The target was a DUF2642 domain-containing protein from Paenibacillus.

Target sequence: MRSFLKPSRMTLMERLALHVKKDIALEAKDFSSEPGVLQKVGLHFIKVEEQYFIPGSLQEIVLLGTPPKHTGSNVVVRSTYRGNITGKILRTGTDFVELLIPTTEEDERDWVLIPYINVISIEKS

Starting nanobody, numbered sequentially along the chain: QLQLVESGGGLVQAGGSMRLSCAASRNIHYYRVGWHRQAPGKQRELVAKIGGESTNYADSVKGRFTISRDNTKNTVYLQMNSLKVEDTAVYYCAANVASLSPEYWGQGTQVTVSS

Predicted structure:
């Protein structure tokens, strides 16, 4: 069963570094950003446009652009902020889970990173 | 703040055609954009939605309506053909980035189809 989690040694900050110069959107309690360019990834902060954010404190980070093709397991992630999230798991890093979440549009998916502070459990569905 | 402005509504005879436009104040590329309508006495309903490359249509408009996107003009269109009196409604443009993100709504444009 551990294989469905797709474990990785990558931290959230290392994962975000792979998306520098690409657009992201940020979700937190009482805050939603508009799409903006991920300019820099530091030790504790990311720069999106002209603002600095602490990624581990966000509820989720939406990666914009073309998501990877994926045939992996369907999972249910129980979150602290929006209940159960059903999607396809791409990886579990040291402090985040990466998901493709289906939308109402056919073949459209939300590509998101969720910090573990906002994850209660991950179950194969 | 993303702002959406609908245009192109008006009066049209049944069987006719009309194109609605939804102009966005910012780059619409990463937004999913939909057209909704509300007829008198009815609930607002989704008519058509366009994401990156995918579209979705209500059964009542399939084959007659086409949603499209022009990223160079930051505009989403709804081409409405073979219009019926039942298509009479206020049409609203709405957009969101992701499922958790807030939806941004336009003010609406009236479409009236006369027999």
């Amino acid at each position: 069963m551990r294989s469905f989690l797709k474990p990785s040694r990558m931290t959230l900050m290392e994962r975000l570094a792979l998306h520098v110069k690409k657009d992201i959107a940020l979700e937190a309690k009482d805050f939603s950003s508009e799409p903006g360019v991920l300019q820099k990834v530091g030790l504790h902060f990311i720069k999106v446009e002209e603002q600095y954010f602490i990624p581990g404190s966000l509820q989720e980070i939406v990666l914009l652009g073309t998501p990877p093709k994926h045939t992996g397991s369907n999972v249910v992630v129980r979150s602290t902020y929006r209940g159960n999230i059903t999607g396809k798991i791409l990886r579990t890093g040291t402090d985040f889970v990466e998901l493709l979440i289906p939308t109402t549009e056919e073949d459209e998916r939300d590509w998101v990173l969720i910090p573990y502070i906002n994850v209660i459990s991950i179950e194969k569905s | 703040q993303l702002q959406l402005v609908e245009s192109g509504g008006g009066l049209v005879q049944a069987g006719g055609s009309m194109r609605l436009s939804c102009a966005a104040s910012r780059n619409i590329h990463y937004y999913r954009v939909g057209w909704h309508r509300q007829a008198p006495g009815k609930q607002r309903e989704l008519v058509a939605k366009i994401g990156g490359e995918s579209t979705n249509y209500a059964d009542s408009v399939k084959g007659r309506f086409t949603i499209s996107r022009d990223n160079t003009k930051n505009t989403v269109y709804l081409q409405m053909n073979s219009l019926k009196v039942e298509d009479t409604a206020v049409y609203y443009c709405a957009a969101n980035v992701a499922s958790l993100s807030p939806e941004y709504w336009g003010q609406g444009t009236q479409v009236t189809v006369s027999s």

All structures and binding outcomes were predicted by computation, and none was measured.

## Candidate 1: N56Y+A98R

In the starting binder, Asn56 (CDR2) grazed target Thr104, and Ala98 (CDR3) rested on target Val62. Given N56Y+A98R, predicted binding dropped, and the starting design remained the current lead.

Tyr56 found no stable partner. Arg98 formed salt bridges with target Glu60 and Asp110 but lay near target Arg82, and binder Ser99 lost its hydrogen bonds to Asp110. Repulsion and lost bonds may have outweighed the new charge pairs.

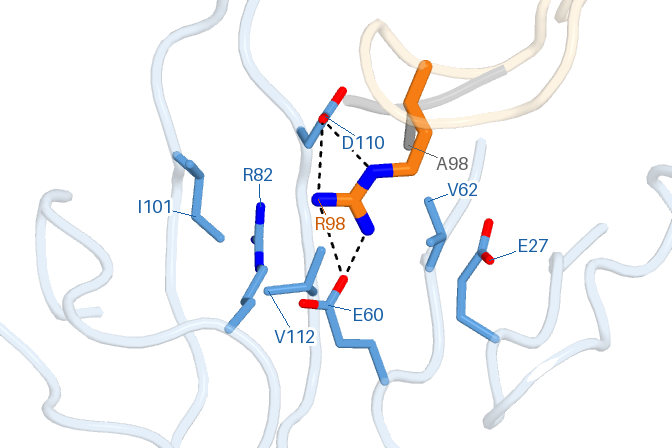
A98R, with the old side chain in gray, the new one in orange and target residues, including Glu60, Val62, Arg82 and Asp110, in blue. Each close-up shows one of several predicted models, with close polar atoms joined by dashes; a bond that most other predictions lack is treated as absent in the text.

## Candidate 2: G52Q

Binder Gly52 (CDR2) made a backbone hydrogen bond to target Glu108. With G52Q, modelled binding improved, and this variant became the current lead.

Gln52 kept that bond, while binder Tyr31 and Tyr104 gained hydrogen bonds to target Glu34. The glutamine side chain added no contact of its own, so its effect was probably indirect.

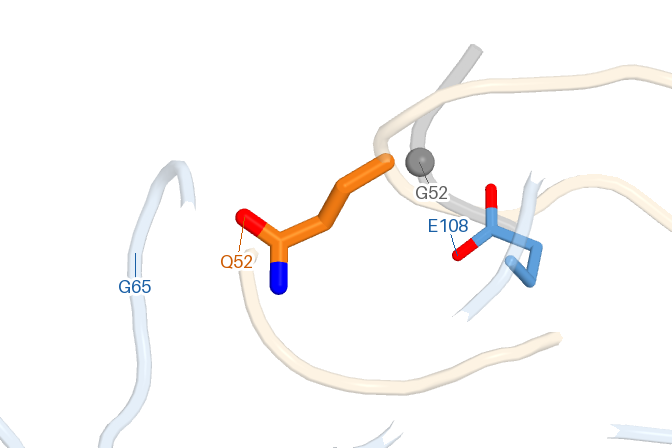
G52Q beside target Gly65 and Glu108.

## Candidate 3: Q52N+P102N

Binder Gln52 bonded to target Glu108 through its backbone, and Pro102 (CDR3) lay against target Ser32. In predicted binding, the Q52N+P102N variant was essentially unchanged, and it was not retained.

Asn52 preserved the backbone bond, and Asn102 added a hydrogen bond to the Ser32 backbone. Binder Tyr30 gained a hydrogen bond to target Asp23, whereas binder Tyr104 lost its bond to target Glu34. Gains and losses apparently balanced.

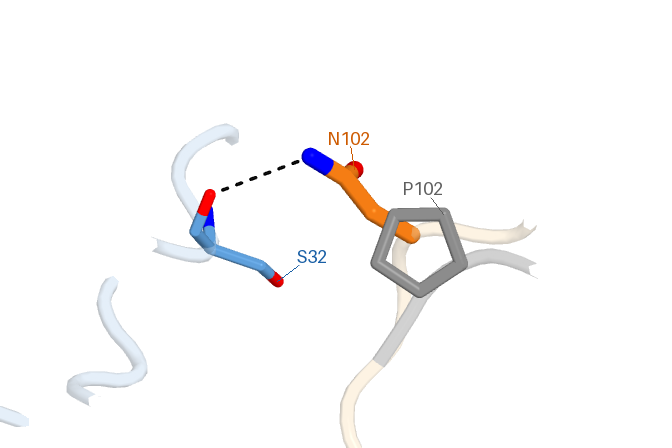
P102N beside target Ser32.

## Candidate 4: Q52K+S101K

Binder Ser101 (CDR3) was hydrogen-bonded to target Glu27, and the Gln52 backbone to target Glu108. Edited by Q52K+S101K, the binder was expected to bind less strongly, so the current lead stood.

Lys52 added a hydrogen bond to the backbone of target Gly65. Lys101 formed a salt bridge with Glu27 and hydrogen bonds to target Ser32 and Ser33. These seemingly favorable contacts did not explain the decline.

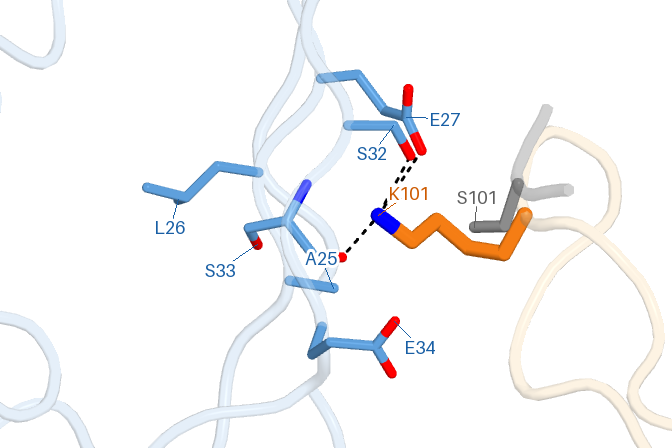
S101K among target residues including Glu27, Ser32 and Ser33.

## Candidate 5: N56Y

Binder Asn56 made only glancing contact with target Glu105 and Glu106. Given N56Y alone, computed binding stayed about level, and asparagine was kept.

Tyr56 merely brushed Glu105, so the ring seemed to find little to pack against. This suggested that A98R had caused the decline in candidate 1, although the two backgrounds differed at position 52.

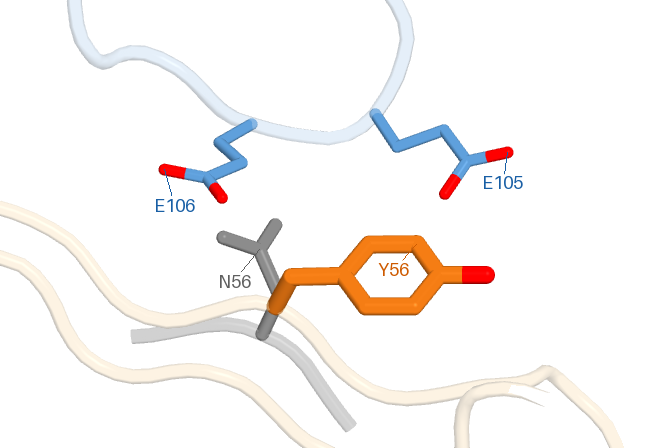
N56Y near target Glu105 and Glu106.

## Candidate 6: G51R

Binder Gly51 (CDR2) lay just within reach of target Glu108. With G51R, predicted binding suffered, and the change was dropped.

Arg51 packed against Glu108 and hydrogen-bonded to the backbone of target Arg109. However, binder Arg32 lost its own bond to that backbone, and binder Gln52 and Glu53 lost their backbone bonds to Glu108. The long side chain probably shifted CDR2 out of its close fit around this glutamate.

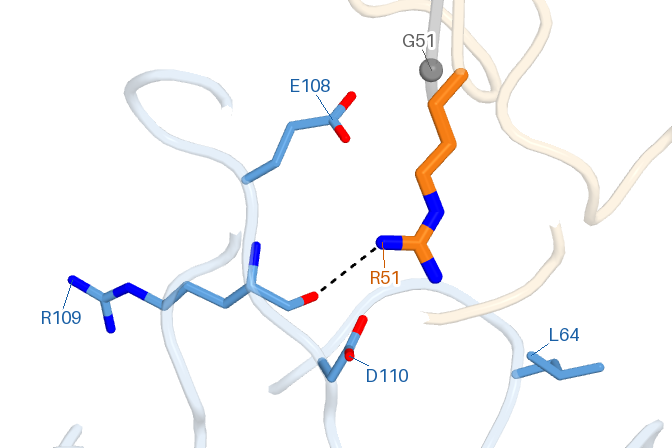
G51R with target Leu64, Glu108, Arg109 and Asp110.

## Candidate 7: R32N+L100N

Binder Arg32 (CDR1) formed salt bridges with target Glu108 and Asp110 and bonded to the Arg109 backbone. Leu100 (CDR3) packed against target Glu27, Glu60 and Arg82. In modelled binding, the R32N+L100N variant was impaired, and it was set aside.

Asn32 scarcely reached Glu108, Asn100 no longer touched Glu27, and binder Tyr31 and Tyr104 lost their hydrogen bonds to target Glu34. Removing a positive charge from an acidic patch was a plausible cost, but neither change was tested alone.

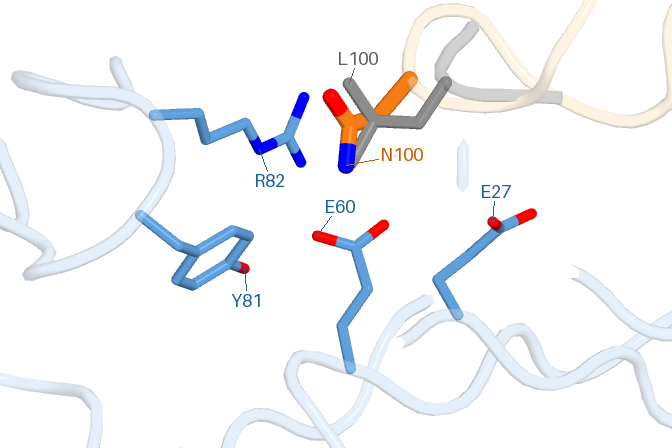
L100N with target Glu27, Glu60, Tyr81 and Arg82.

## Candidate 8: A98D

The methyl group of binder Ala98 sat against target Val62. Carrying A98D, the binder was predicted to bind far less strongly, and alanine was retained.

The complex could not be modelled reliably, so no new contacts were assigned. In the earlier geometry, a carboxylate here would have faced a hydrophobic valine near target Glu27 and Asp110, probably incurring both desolvation and repulsion.

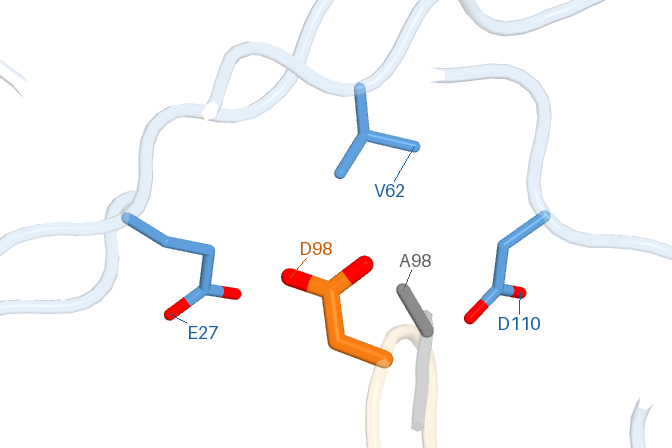
A98D laid onto the earlier design's pose, with target Glu27, Val62 and Asp110.

## Candidate 9: Q52N+P102K

Binder Gln52 held target Glu108 by a backbone hydrogen bond, and binder Pro102 touched target Ser32. Given Q52N+P102K, predicted binding rose, and both changes entered the current lead.

Asn52 kept the Glu108 bond, and the Lys102 backbone bonded to Ser32. Binder Tyr30 gained a hydrogen bond to target Asp23, while binder Leu100 exchanged target Arg82 for Ser32 and Val62. Binder Arg32 and Tyr104 each lost a hydrogen bond. Candidate 3 differed only in having Asn102, which pointed to lysine as the useful change. Its charge may have suited the acidic surface, although no salt bridge appeared.

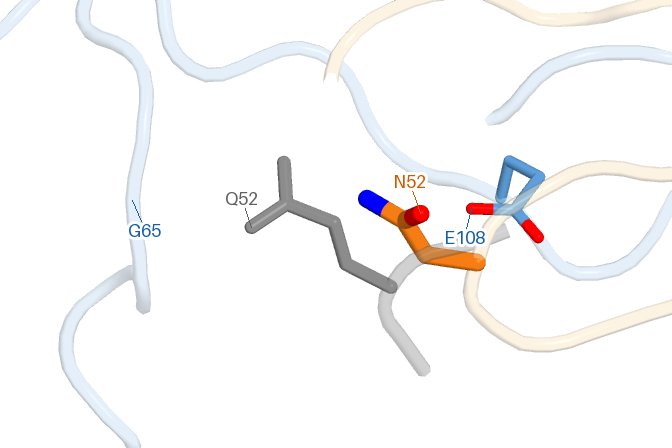
Q52N beside target Gly65 and Glu108.

## Candidate 10: G51E+S99P

Binder Gly51 grazed target Glu108, while Ser99 (CDR3) hydrogen-bonded to target Asp110 through both backbone and side chain. With G51E+S99P, computed binding suffered severely, and the pair was discarded.

Glu51 placed a negative charge near Glu108 and Asp110, and binder residues 52 to 54 lost their backbone bonds to Glu108. Pro99 packed against target Val62, Arg82, Asp110 and Val112 but could donate no hydrogen bond. Either disruption could have contributed.

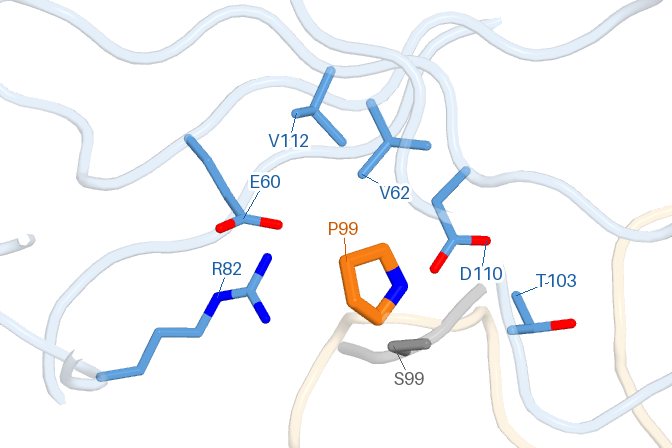
S99P among target residues including Val62, Arg82, Asp110 and Val112.

## Candidate 11: Y31T+Y104R

Binder Tyr31 (CDR1) hydrogen-bonded to target Glu34 and lay on target Pro35, while Tyr104 (CDR3) packed against Glu34. Edited by Y31T+Y104R, the binder was expected to bind less strongly, and both tyrosines stayed.

Thr31 made no lasting contact. Arg104 formed a salt bridge with Glu34, but binder Arg26 lost its own, and binder Tyr30 left target Asp23. The new charge pair apparently only replaced an existing one while aromatic packing was lost.

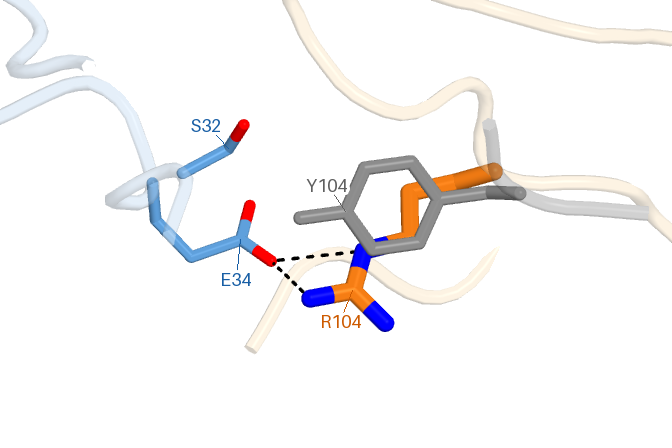
Y104R near target Ser32 and Glu34.

## Candidate 12: N52R+A98W

Binder Asn52 made a backbone bond to target Glu108, and binder Ala98 contacted target Val62. In predicted binding, the N52R+A98W variant was impaired, leaving the current lead in place.

Arg52 kept the backbone bond. Trp98 hydrogen-bonded to target Glu27 and packed broadly around Val62, but binder Leu100 lost contact with target Ser32 and Val62, and framework Leu2 lost its backbone bond to target Glu34. The bulky indole may have altered how the binder was seated.

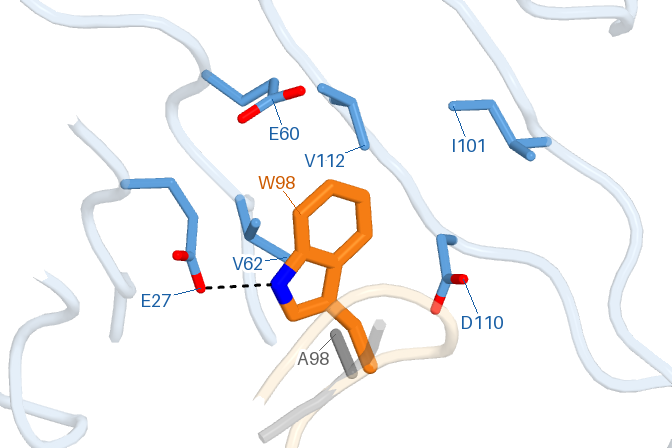
A98W among target residues including Glu27, Glu60, Val62, Asp110 and Val112.

## Candidate 13: G51N+E53N

In CDR2, Gly51 lightly touched target Glu108, while Glu53 packed against it and bonded to it through the backbone. Given G51N+E53N, modelled binding stayed roughly level, and neither change was adopted.

Asn51 packed against Glu108, but Asn53 had no persistent contact, and binder Ser54 lost its hydrogen bonds to Glu108. The contacts left it unclear why these losses were tolerated.

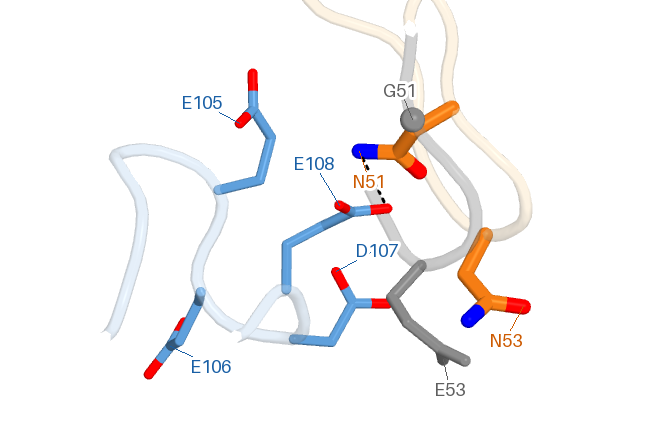
G51N+E53N beside target Glu105, Glu106, Asp107 and Glu108.

## Candidate 14: R32N+S54R

Binder Arg32 formed a salt bridge with target Asp110, and Ser54 (CDR2) bonded to target Glu108 through its backbone and hydroxyl. With R32N+S54R, predicted binding suffered greatly, and the current lead was kept.

No dependable binding geometry emerged. Losing the salt bridge while crowding the serine's site may have undermined the hold on the target's acidic loop, although the two effects could not be separated.

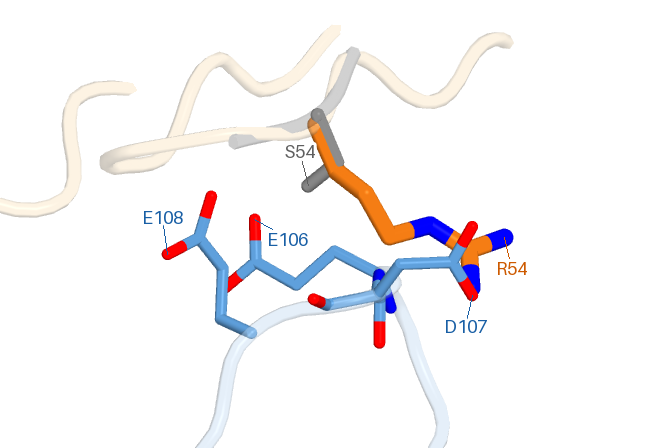
S54R laid onto the earlier design's pose, with target Glu106, Asp107 and Glu108.

## Candidate 15: K49N

Binder Lys49 (CDR2) formed a salt bridge with target Glu105. In computed binding, the K49N variant was impaired, and lysine was retained.

Asn49 made only a hydrogen bond to Glu105, and binder Arg32 switched its salt bridge from target Asp110 to Glu105. This acidic stretch seemed to need both positive side chains, with one unable to cover for the other.

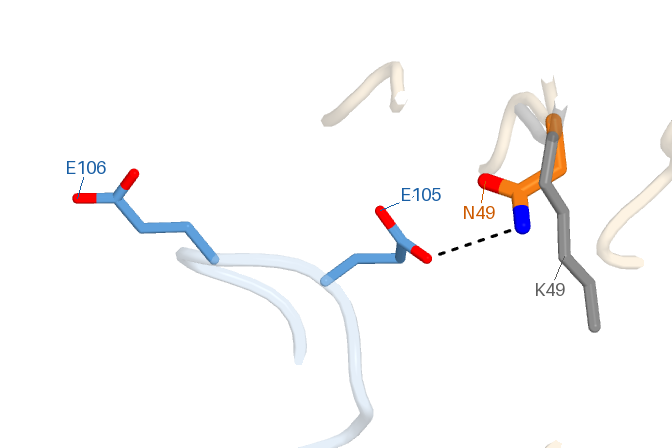
K49N near target Glu105 and Glu106.

## Candidate 16: Y30F+N52Q

Binder Tyr30 (CDR1) packed against target Asp23, Pro35 and Leu64 and hydrogen-bonded to Asp23. The binder's Asn52 backbone bonded to target Glu108. Edited by Y30F+N52Q, the binder was predicted to bind more strongly, and it became the current lead.

Phe30 kept the packing without the hydrogen bond, Gln52 kept the backbone bond, and binder Lys102 gained packing against target Ser32. A less polar ring may have suited the proline and leucine, but the return to Gln52 could also have contributed.

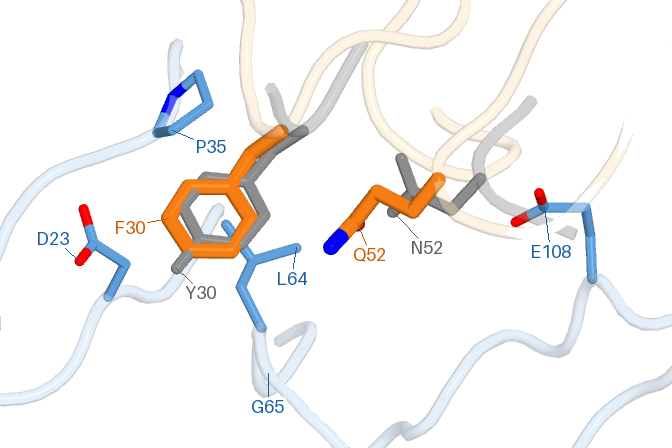
Y30F+N52Q with target Asp23, Pro35, Leu64, Gly65 and Glu108.

## Candidate 17: Y31S+Y104N

Binder Tyr31 bonded to target Glu34 and rested on target Pro35, and binder Tyr104 lay against Glu34. Given Y31S+Y104N, predicted binding dropped sharply, and the changes were rejected.

Ser31 had no consistent partner, and Asn104 only skimmed Glu34. Binder Phe30 also left Pro35, and binder Leu100 moved from target Ala25 and Ser32 to Arg82. The short polar side chains probably could not replace the rings' packing or support the contacts around them.

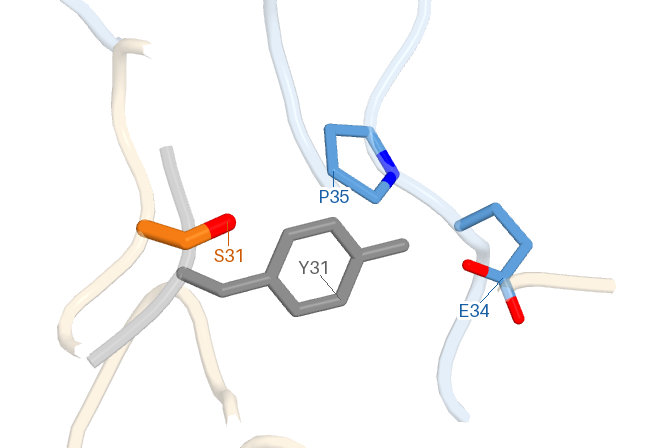
Y31S near target Glu34 and Pro35.

## Candidate 18: H29Q+A98W

Binder His29 (CDR1) had no stable contact with the target, and binder Ala98 sat on target Val62. With H29Q+A98W, modelled binding suffered, and the current lead stood.

Gln29 likewise made no stable contact. Trp98 spread over target Ala25, Leu26, Glu27, Ser32 and Val62, while binder Leu100 lost Ala25 and Ser32 and binder Leu2 lost its bond to target Glu34. As in candidate 12, tryptophan appeared to gain contacts at the expense of other residues, although it was never tested alone.

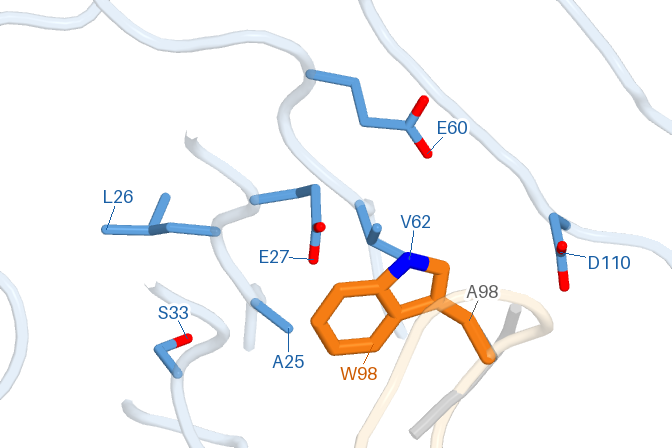
A98W among target residues including Ala25, Leu26, Glu27 and Val62.

## Final design and target preferences

The best design was candidate 16, which differed from the start by Y30F+G52Q+P102K. It was predicted to bind far more strongly than the starting nanobody, and its interface was modelled with confidence.

Final sequence: QLQLVESGGGLVQAGGSMRLSCAASRNIHFYRVGWHRQAPGKQRELVAKIGQESTNYADSVKGRFTISRDNTKNTVYLQMNSLKVEDTAVYYCAANVASLSKEYWGQGTQVTVSS

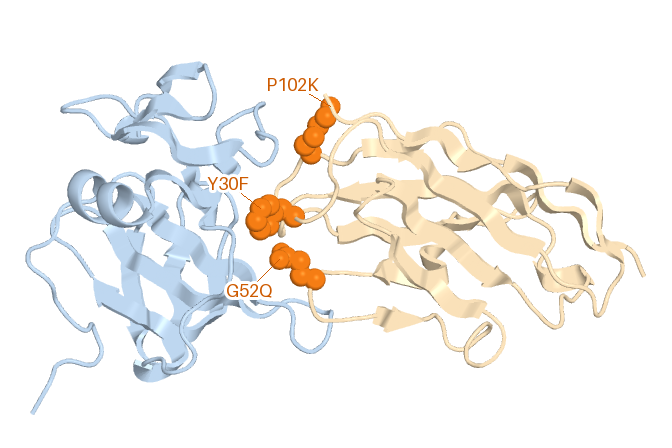
The final complex, with the target in pale blue, the binder in pale orange and the side chains changed by Y30F+G52Q+P102K as orange spheres.

Along the target's acidic stretch from Glu105 to Asp110, the predictions favored positive side chains at binder positions 32 and 49, with hydrogen bonds from Ser54, Ser99 and the CDR2 backbone. Glutamine was preferred to glycine at 52. Position 51 accepted glycine or, alongside E53N, asparagine, whereas variants with arginine or glutamate there fared worse.

Around target Glu34 and Pro35, they favored aromatic rings at binder positions 30, 31 and 104, supported by the salt bridge from binder Arg26 and the backbone of Leu2. Across target Glu27, Ser32 and Val62, they favored a CDR3 with small Ala98, hydrophobic Leu100, hydrogen-bonding Ser101 and lysine at 102.

The predictions argued against bulky or charged residues at binder position 98, replacing Tyr31 and Tyr104 together, and removing the positive charge at 32 or 49. Although the site was acidic, most variants with an added arginine or lysine ranked lower, often with established contacts lost.